Engineer: What is the target, and where does the binder sit?

Analyst: It is a HypC/HybG/HupF family hydrogenase formation chaperone from the TACK group of archaea, or possibly one domain of it. The site spans its N-terminus, neighboring strands and a helical stretch with hydrophobic and acidic side chains. All structures and outcomes here are computed, not measured.

Engineer: The target sequence is: MCLGVPARVLRVKEDLAVVDYGGGVIKEVDASIVPDIKPGDYVIVHAGIIIAKIDEEEAMEMIKALRELRALLDRL

The starting design, an 87-residue minibinder, is: SEEIVERILRLFRKLLYLQLRTIFRELAGGDPDEEEEIERITERKTDVIVEEMREEFYAILRELEGEEAKRAIRRLVLYFLRQMDLL

Every edit is in the binder, and the residues it contacts are the target's. The first design changes phenylalanine 12 to tyrosine and leucine 18 to valine. Phe12 rests on Leu69, and Leu18 on Glu61 and Met62.

Analyst: It scores below the start. Tyr12 finds no steady partner and Val18 keeps only Met62, so lost packing is the likely cost.

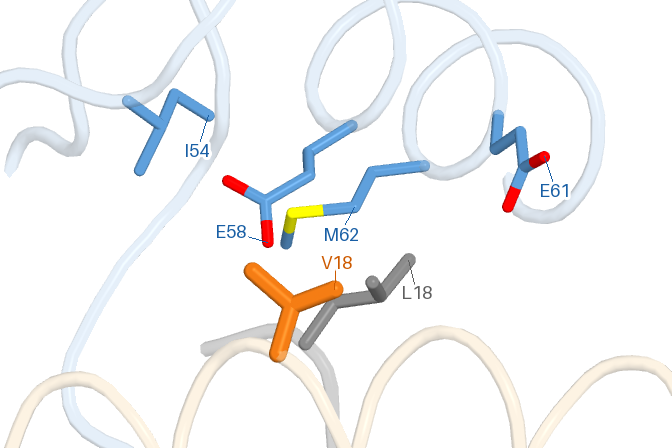
Leucine 18 to valine near target Glu58, Glu61 and Met62, with the old side chain gray, the new one orange and target residues blue. The close-ups each come from a single predicted structure, whose polar contacts are dashed; the text follows the consensus of the predictions, so the two can differ.

Engineer: Back at the start, what about arginine 7 to lysine and aspartate 85 to histidine? Arg7 touches Leu72, while Asp85 hydrogen-bonds to His46 and the Ala47 backbone.

Analyst: The score is about level, so the start stays. Lys7 keeps Leu72, and His85 meets Val5 and bonds to His46 through its backbone, perhaps an even trade.

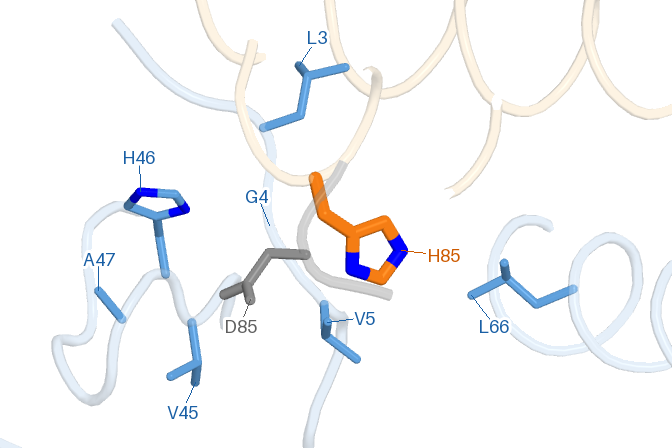
Aspartate 85 to histidine near target Val5, His46 and Ala47.

Engineer: Next come arginine 21 to tryptophan and arginine 74 to glutamine. Arg21 forms a salt bridge with Glu58, and Arg74 lies against Leu73 and Leu76.

Analyst: The calculation disfavors the pair. Gln74 keeps both leucines and bonds to the Leu73 backbone, but Trp21 offers Glu58 only a hydrogen bond. The missing charge may matter.

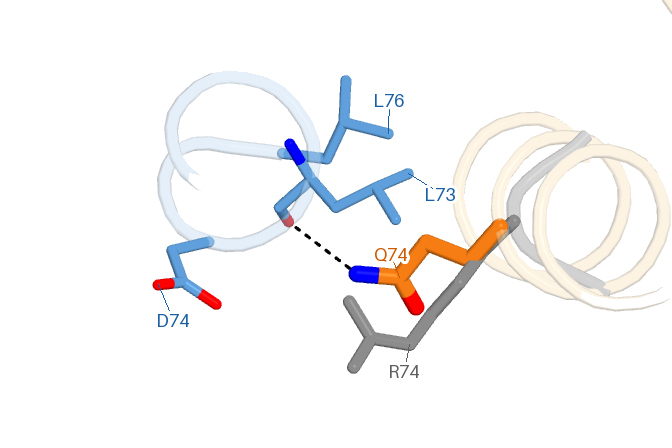
Arginine 74 to glutamine near target Leu73, Asp74 and Leu76.

Engineer: And glutamine 19 to arginine with arginine 74 to phenylalanine? Gln19 touches Leu3, Ile44 and Met62 and bonds to the Gly4 backbone; Arg74 has its leucine contacts.

Analyst: That scores far below the start, with no reliable placement of the binder. A long, charged residue may fit poorly in Gln19's hydrophobic surroundings, though either edit could be responsible.

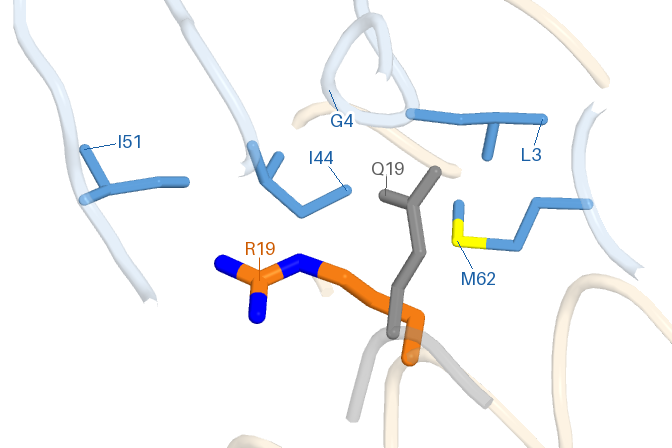
Glutamine 19 to arginine near target Leu3, Gly4, Ile44 and Met62.

Engineer: Take arginine 7 to tyrosine, phenylalanine 12 to valine, leucine 15 to tyrosine and leucine 86 to phenylalanine. The originals touch, respectively, Leu72; Leu69; Met62, Ala65 and Leu66; and Val5 and Leu66.

Analyst: This design is disfavored. Tyr7 bonds to Glu68, Val12 keeps Leu69, and Tyr15 bonds to the Gly4 backbone but leaves Ala65. Phe86 has no stable contact. The added bonds apparently cannot repay the lost packing.

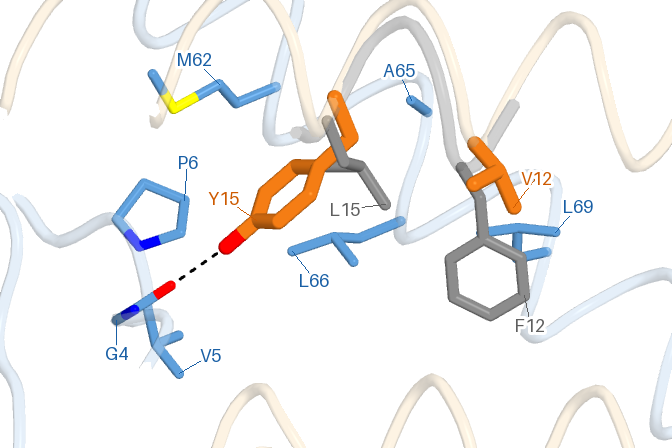
Leucine 15 to tyrosine and phenylalanine 12 to valine near target Gly4, Met62, Leu66 and Leu69.

Engineer: Now lysine 14 to asparagine, isoleucine 73 to tyrosine, leucine 81 to phenylalanine and aspartate 85 to leucine. Lys14 grazes Glu61 and Ala65, Ile73 meets Leu76, Leu81 brushes Leu66, Leu69 and Leu73, and Asp85 bonds to His46 and Ala47.

Analyst: It falls far below the start, and no trustworthy complex emerges. Extra bulk around the binder's third helix might interfere, but the contacts cannot tell us.

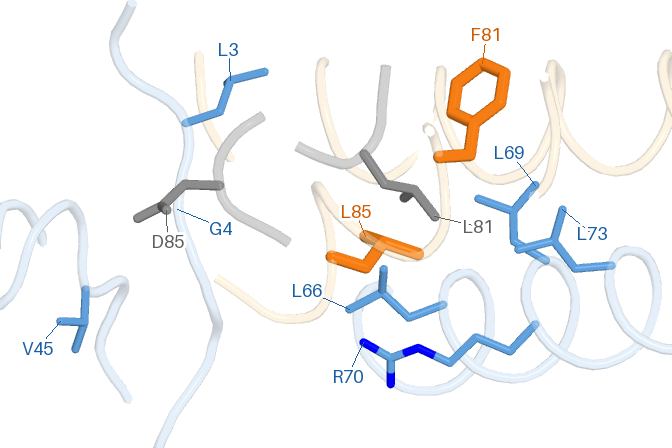
Aspartate 85 to leucine and leucine 81 to phenylalanine, overlaid on the earlier design's pose, near target Gly4, Leu66, Leu69 and Leu73.

Engineer: What about leucine 18 to phenylalanine and arginine 21 to aspartate? Leu18 covers Glu61 and Met62, and Arg21 pairs with Glu58.

Analyst: The result scores below the start. Phe18 extends its contacts to Glu58, but Asp21 puts a negative charge beside that same glutamate. Repulsion probably outweighs any packing gain.

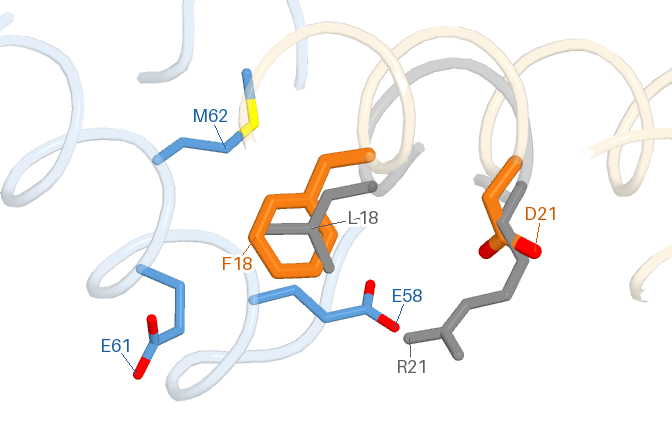
Leucine 18 to phenylalanine and arginine 21 to aspartate near target Glu58, Glu61 and Met62.

Engineer: Then arginine 7 to alanine and leucine 15 to isoleucine? Arg7 leans on Leu72, and Leu15 on Met62, Ala65 and Leu66.

Analyst: Little changes, and neither is kept. Ala7 hardly reaches Leu72 and Ile15 loses Met62, but binder Ile8 and Val77 pick up Leu69, which may compensate.

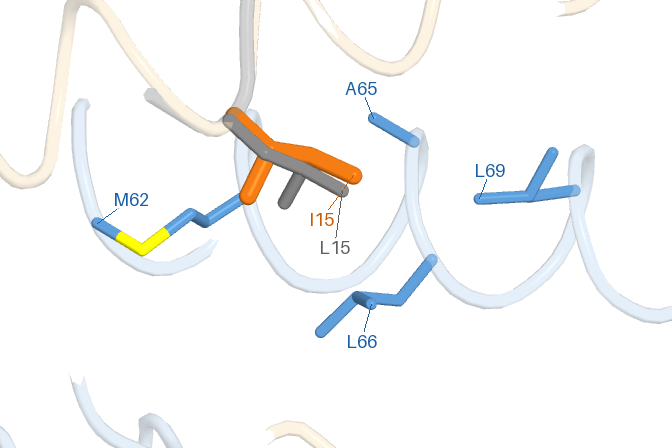
Leucine 15 to isoleucine near target Met62, Ala65 and Leu66.

Engineer: Consider arginine 7 to leucine and leucine 18 to glutamate, where the originals touch Leu72, and Glu61 and Met62, respectively.

Analyst: The calculation disfavors it. Leu7 retains Leu72, while Glu18 lands close to Glu58. Again, like charges are the probable trouble.

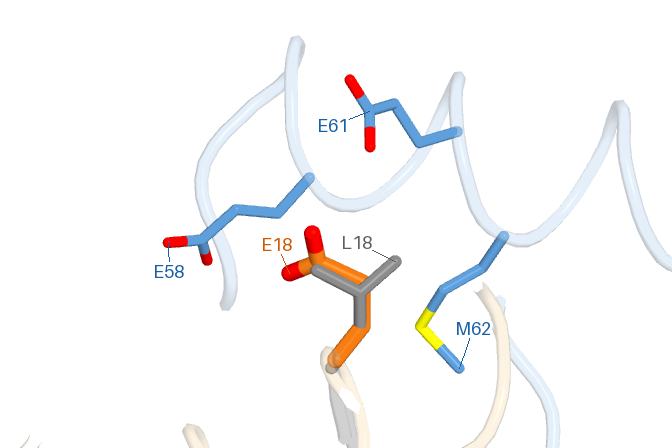
Leucine 18 to glutamate near target Glu58, Glu61 and Met62.

Engineer: Next are leucine 11 to tyrosine, isoleucine 23 to phenylalanine, glutamate 26 to aspartate and glutamine 83 to isoleucine. Leu11 contacts Ala65, Glu68 and Leu69, and Glu26 contacts Ala52. Ile23 skims Cys2, Leu3 and Ile51, and Gln83 skims Met1.

Analyst: Together they score below the start. Tyr11 keeps the same partners, Asp26 only brushes Ile51 and Ala52, and Phe23 and Ile83 make no lasting contact. The looser fit may explain it.

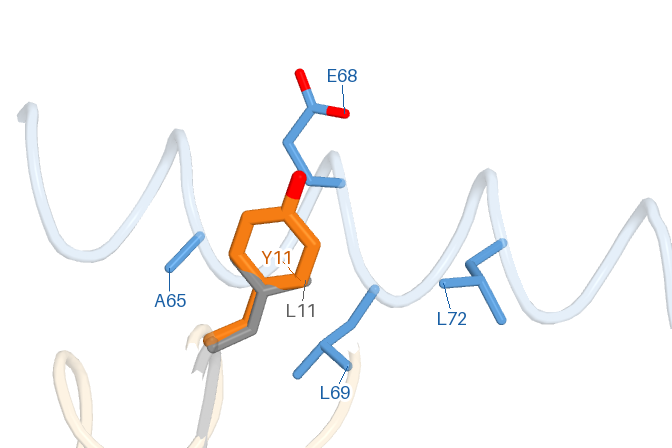
Leucine 11 to tyrosine near target Ala65, Glu68 and Leu69.

Engineer: How about leucine 18 to tyrosine and isoleucine 23 to alanine? Leu18 sits on Glu61 and Met62, and Ile23 just reaches Cys2, Leu3 and Ile51.

Analyst: The calculation favors this, making it the best design so far. Tyr18 spans Glu58, Glu61 and Met62, Ala23 meets Met1, and binder Lys14 gains a salt bridge with Glu61. The ring may cover the helix better while alanine leaves room for the N-terminus; their shares are unresolved.

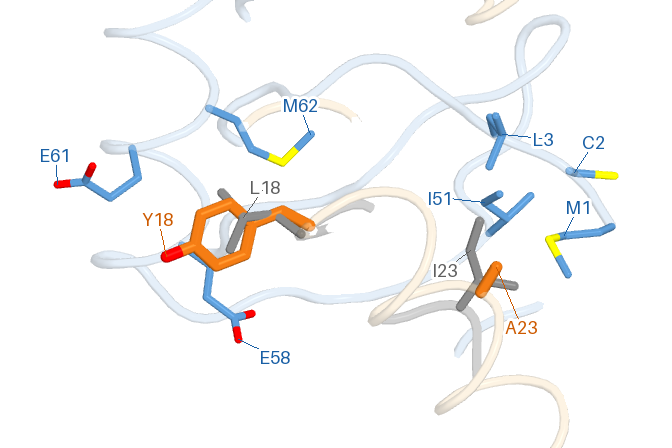
Leucine 18 to tyrosine and isoleucine 23 to alanine near target Met1, Cys2, Glu58, Glu61 and Met62.

Engineer: On that background, take tyrosine 18 to arginine and leucine 20 to phenylalanine. Tyr18 has the contacts you just named, and Leu20 grazes Met1 and Leu3.

Analyst: It scores below the best design so far. Phe20 contacts Leu3 and Arg18 pairs with Glu58, but binder Lys14 and Arg25 lose their salt bridges. The new charge may simply compete with its neighbors.

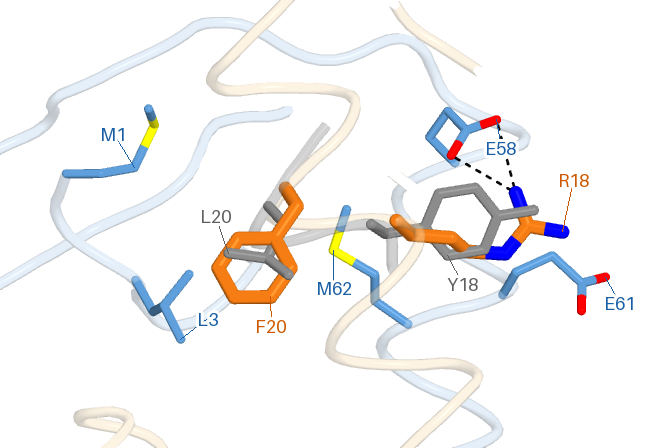
Tyrosine 18 to arginine and leucine 20 to phenylalanine near target Leu3, Glu58, Glu61 and Met62.

Engineer: Instead, leucine 20 to asparagine, valine 77 to glycine, leucine 81 to methionine and aspartate 85 to glycine? Leu20 grazes Met1 and Leu3, Val77 touches Leu69 and Leu73, Leu81 touches Leu69, and Asp85 bonds to His46.

Analyst: This scores above the best design so far, and all of it carries forward. Met81 reaches Leu69 and Arg70, the other new residues make only glancing contacts, and binder Ile4 and Ile8 engage Leu76, Leu72 and Leu73. Less bulk may let the helices settle differently, though no edit is isolated.

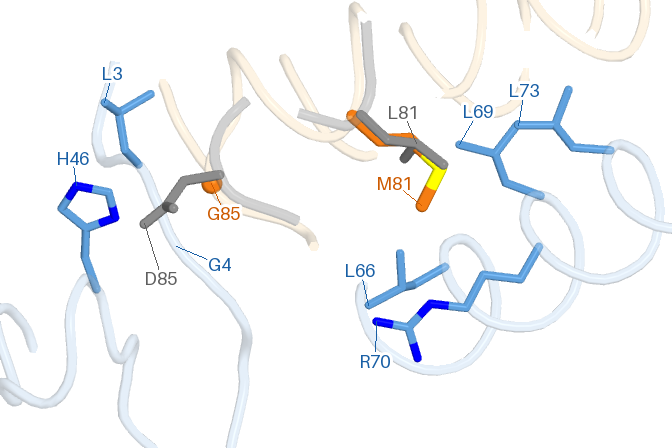
Aspartate 85 to glycine and leucine 81 to methionine near target His46, Leu69 and Arg70.

Engineer: From there, glutamate 26 to glutamine and glutamate 52 to arginine? Glu26 now only brushes Ala52, and binder Glu52, in the second helix, has no regular partner.

Analyst: The pair is favored and becomes the best design so far. Gln26 bonds to the Ile51 backbone, binder Thr22 gains Ile44, and Arg52 stays out of steady contact. An amide can donate a hydrogen bond where a carboxylate cannot, and shedding negative charge may also suit this acidic site.

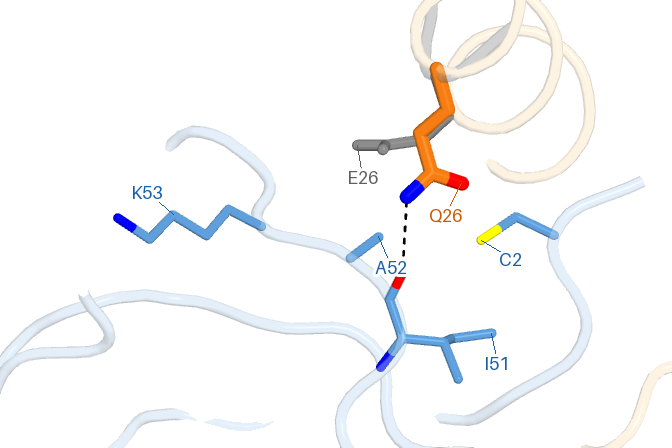
Glutamate 26 to glutamine near target Ile51, Ala52 and Lys53.

Engineer: Next, alanine 23 to leucine and methionine 81 to valine. Ala23 lies against Met1 and Cys2, and Met81 against Leu69, Arg70 and Leu73.

Analyst: The calculation strongly disfavors that. Leu23 shifts to Ile51, binder Gln19 loses Met1 and its backbone pairing with Cys2, and Val81 keeps only Leu69. Leucine probably crowds the N-terminus, and valine seems too short.

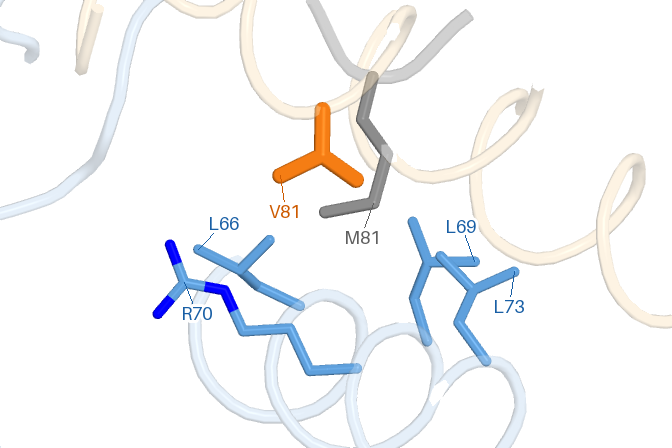
Methionine 81 to valine near target Leu69, Arg70 and Leu73.

Engineer: What of isoleucine 4 to asparagine and arginine 74 to asparagine? Both touch Leu76, and Arg74 also pairs with target Asp74 and bonds to the Leu73 backbone.

Analyst: It roughly ties the best design so far, which stays. Asn4 skims Leu72 and Leu76, and Asn74 retains just the backbone bond. The lost contacts at this edge seem to count for little.

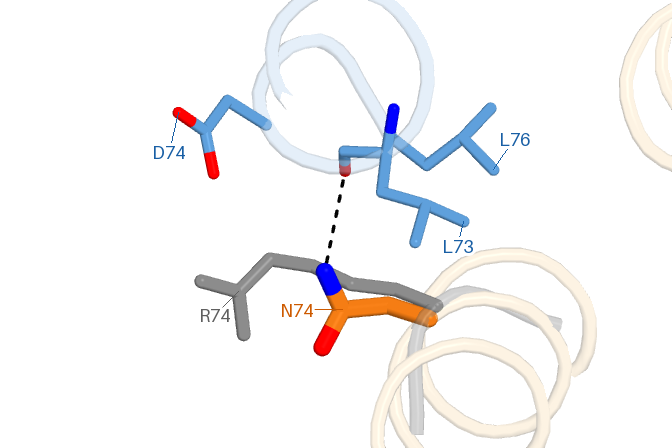
Arginine 74 to asparagine near target Leu73, Asp74 and Leu76.

Engineer: Now tyrosine 18 to leucine, arginine 21 to histidine, glutamine 26 to valine and leucine 86 to tryptophan. Tyr18 covers Glu58, Glu61 and Met62, Arg21 pairs with Glu58, Gln26 bonds to Ile51, and Leu86 touches Leu66 and bonds through its backbone to Arg70.

Analyst: That lands far below the best design so far. Leu18 keeps only Met62 and Trp86 only Leu66, His21 loses steady contact, and Val26 merely grazes Ala52. The combined loss of polar links and packing is the likely cause.

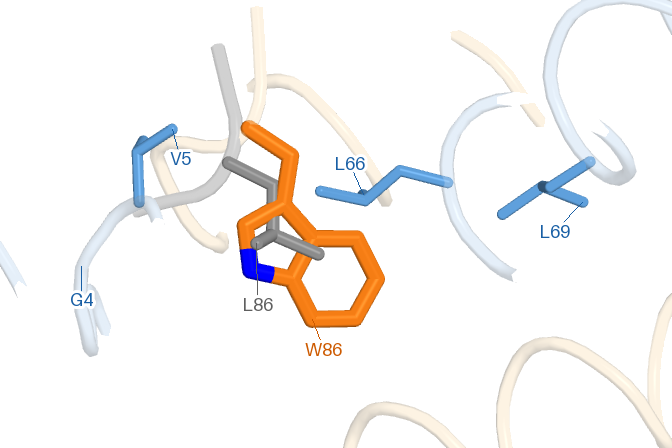
Leucine 86 to tryptophan near target Val5, Leu66 and Leu69.

Engineer: And tyrosine 18 to serine with glutamine 83 to valine? Tyr18 spans Glu58, Glu61 and Met62, while Gln83 hardly touches Leu3.

Analyst: It is heavily disfavored. Ser18 loses Glu61, Val83 has no stable partner, and binder Lys14 loses its salt bridge. A hydroxyl without the ring probably covers too little surface.

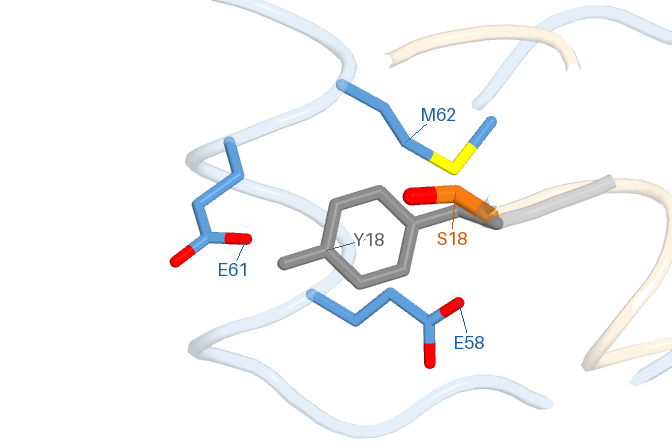
Tyrosine 18 to serine near target Glu58, Glu61 and Met62.

Engineer: Which design is best overall?

Analyst: The one that adds Gln26 and Arg52 to the binder's earlier Tyr18, Asn20, Ala23, Gly77, Met81 and Gly85. It scores far above the start, with a confidently predicted interface. Its sequence is: SEEIVERILRLFRKLLYYQNRTAFRQLAGGDPDEEEEIERITERKTDVIVERMREEFYAILRELEGEEAKRAIRRLGLYFMRQMGLL

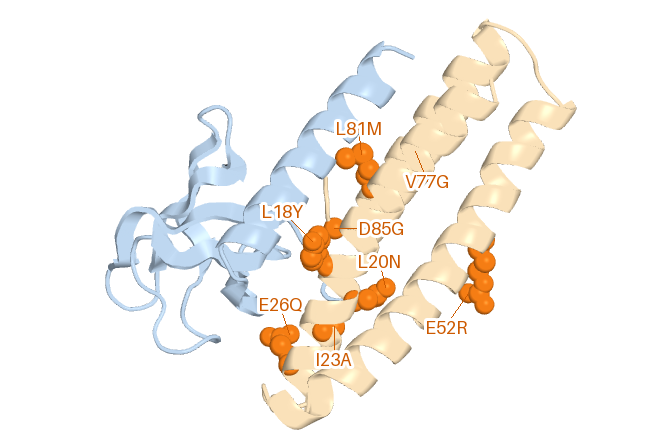
The final complex, with the target pale blue, the binder pale orange and side chains that differ from the start as orange spheres.

Engineer: So what does this target want from a binder?

Analyst: The predictions favor hydrophobic side chains at binder positions 8, 11, 12, 15, 81 and 86, covering the target from Met62 to Leu73, with a long, flexible methionine at 81. Facing Glu58 and Glu61, they favor Tyr18 flanked by positive Lys14, Arg21 and Arg25. At the target's N-terminus and strands, they favor Gln19 and Gln26 for hydrogen bonds to the backbone, Met84 pairing backbones with Gly4, and a small residue at 23. Binder positions 4, 7 and 74 look more tolerant.

They disfavor designs with acids at 18 or 21, small residues at 18, bulk at 23, arginine at 19 or aromatics at 86. Since the edits come in groups, each preference remains an inference.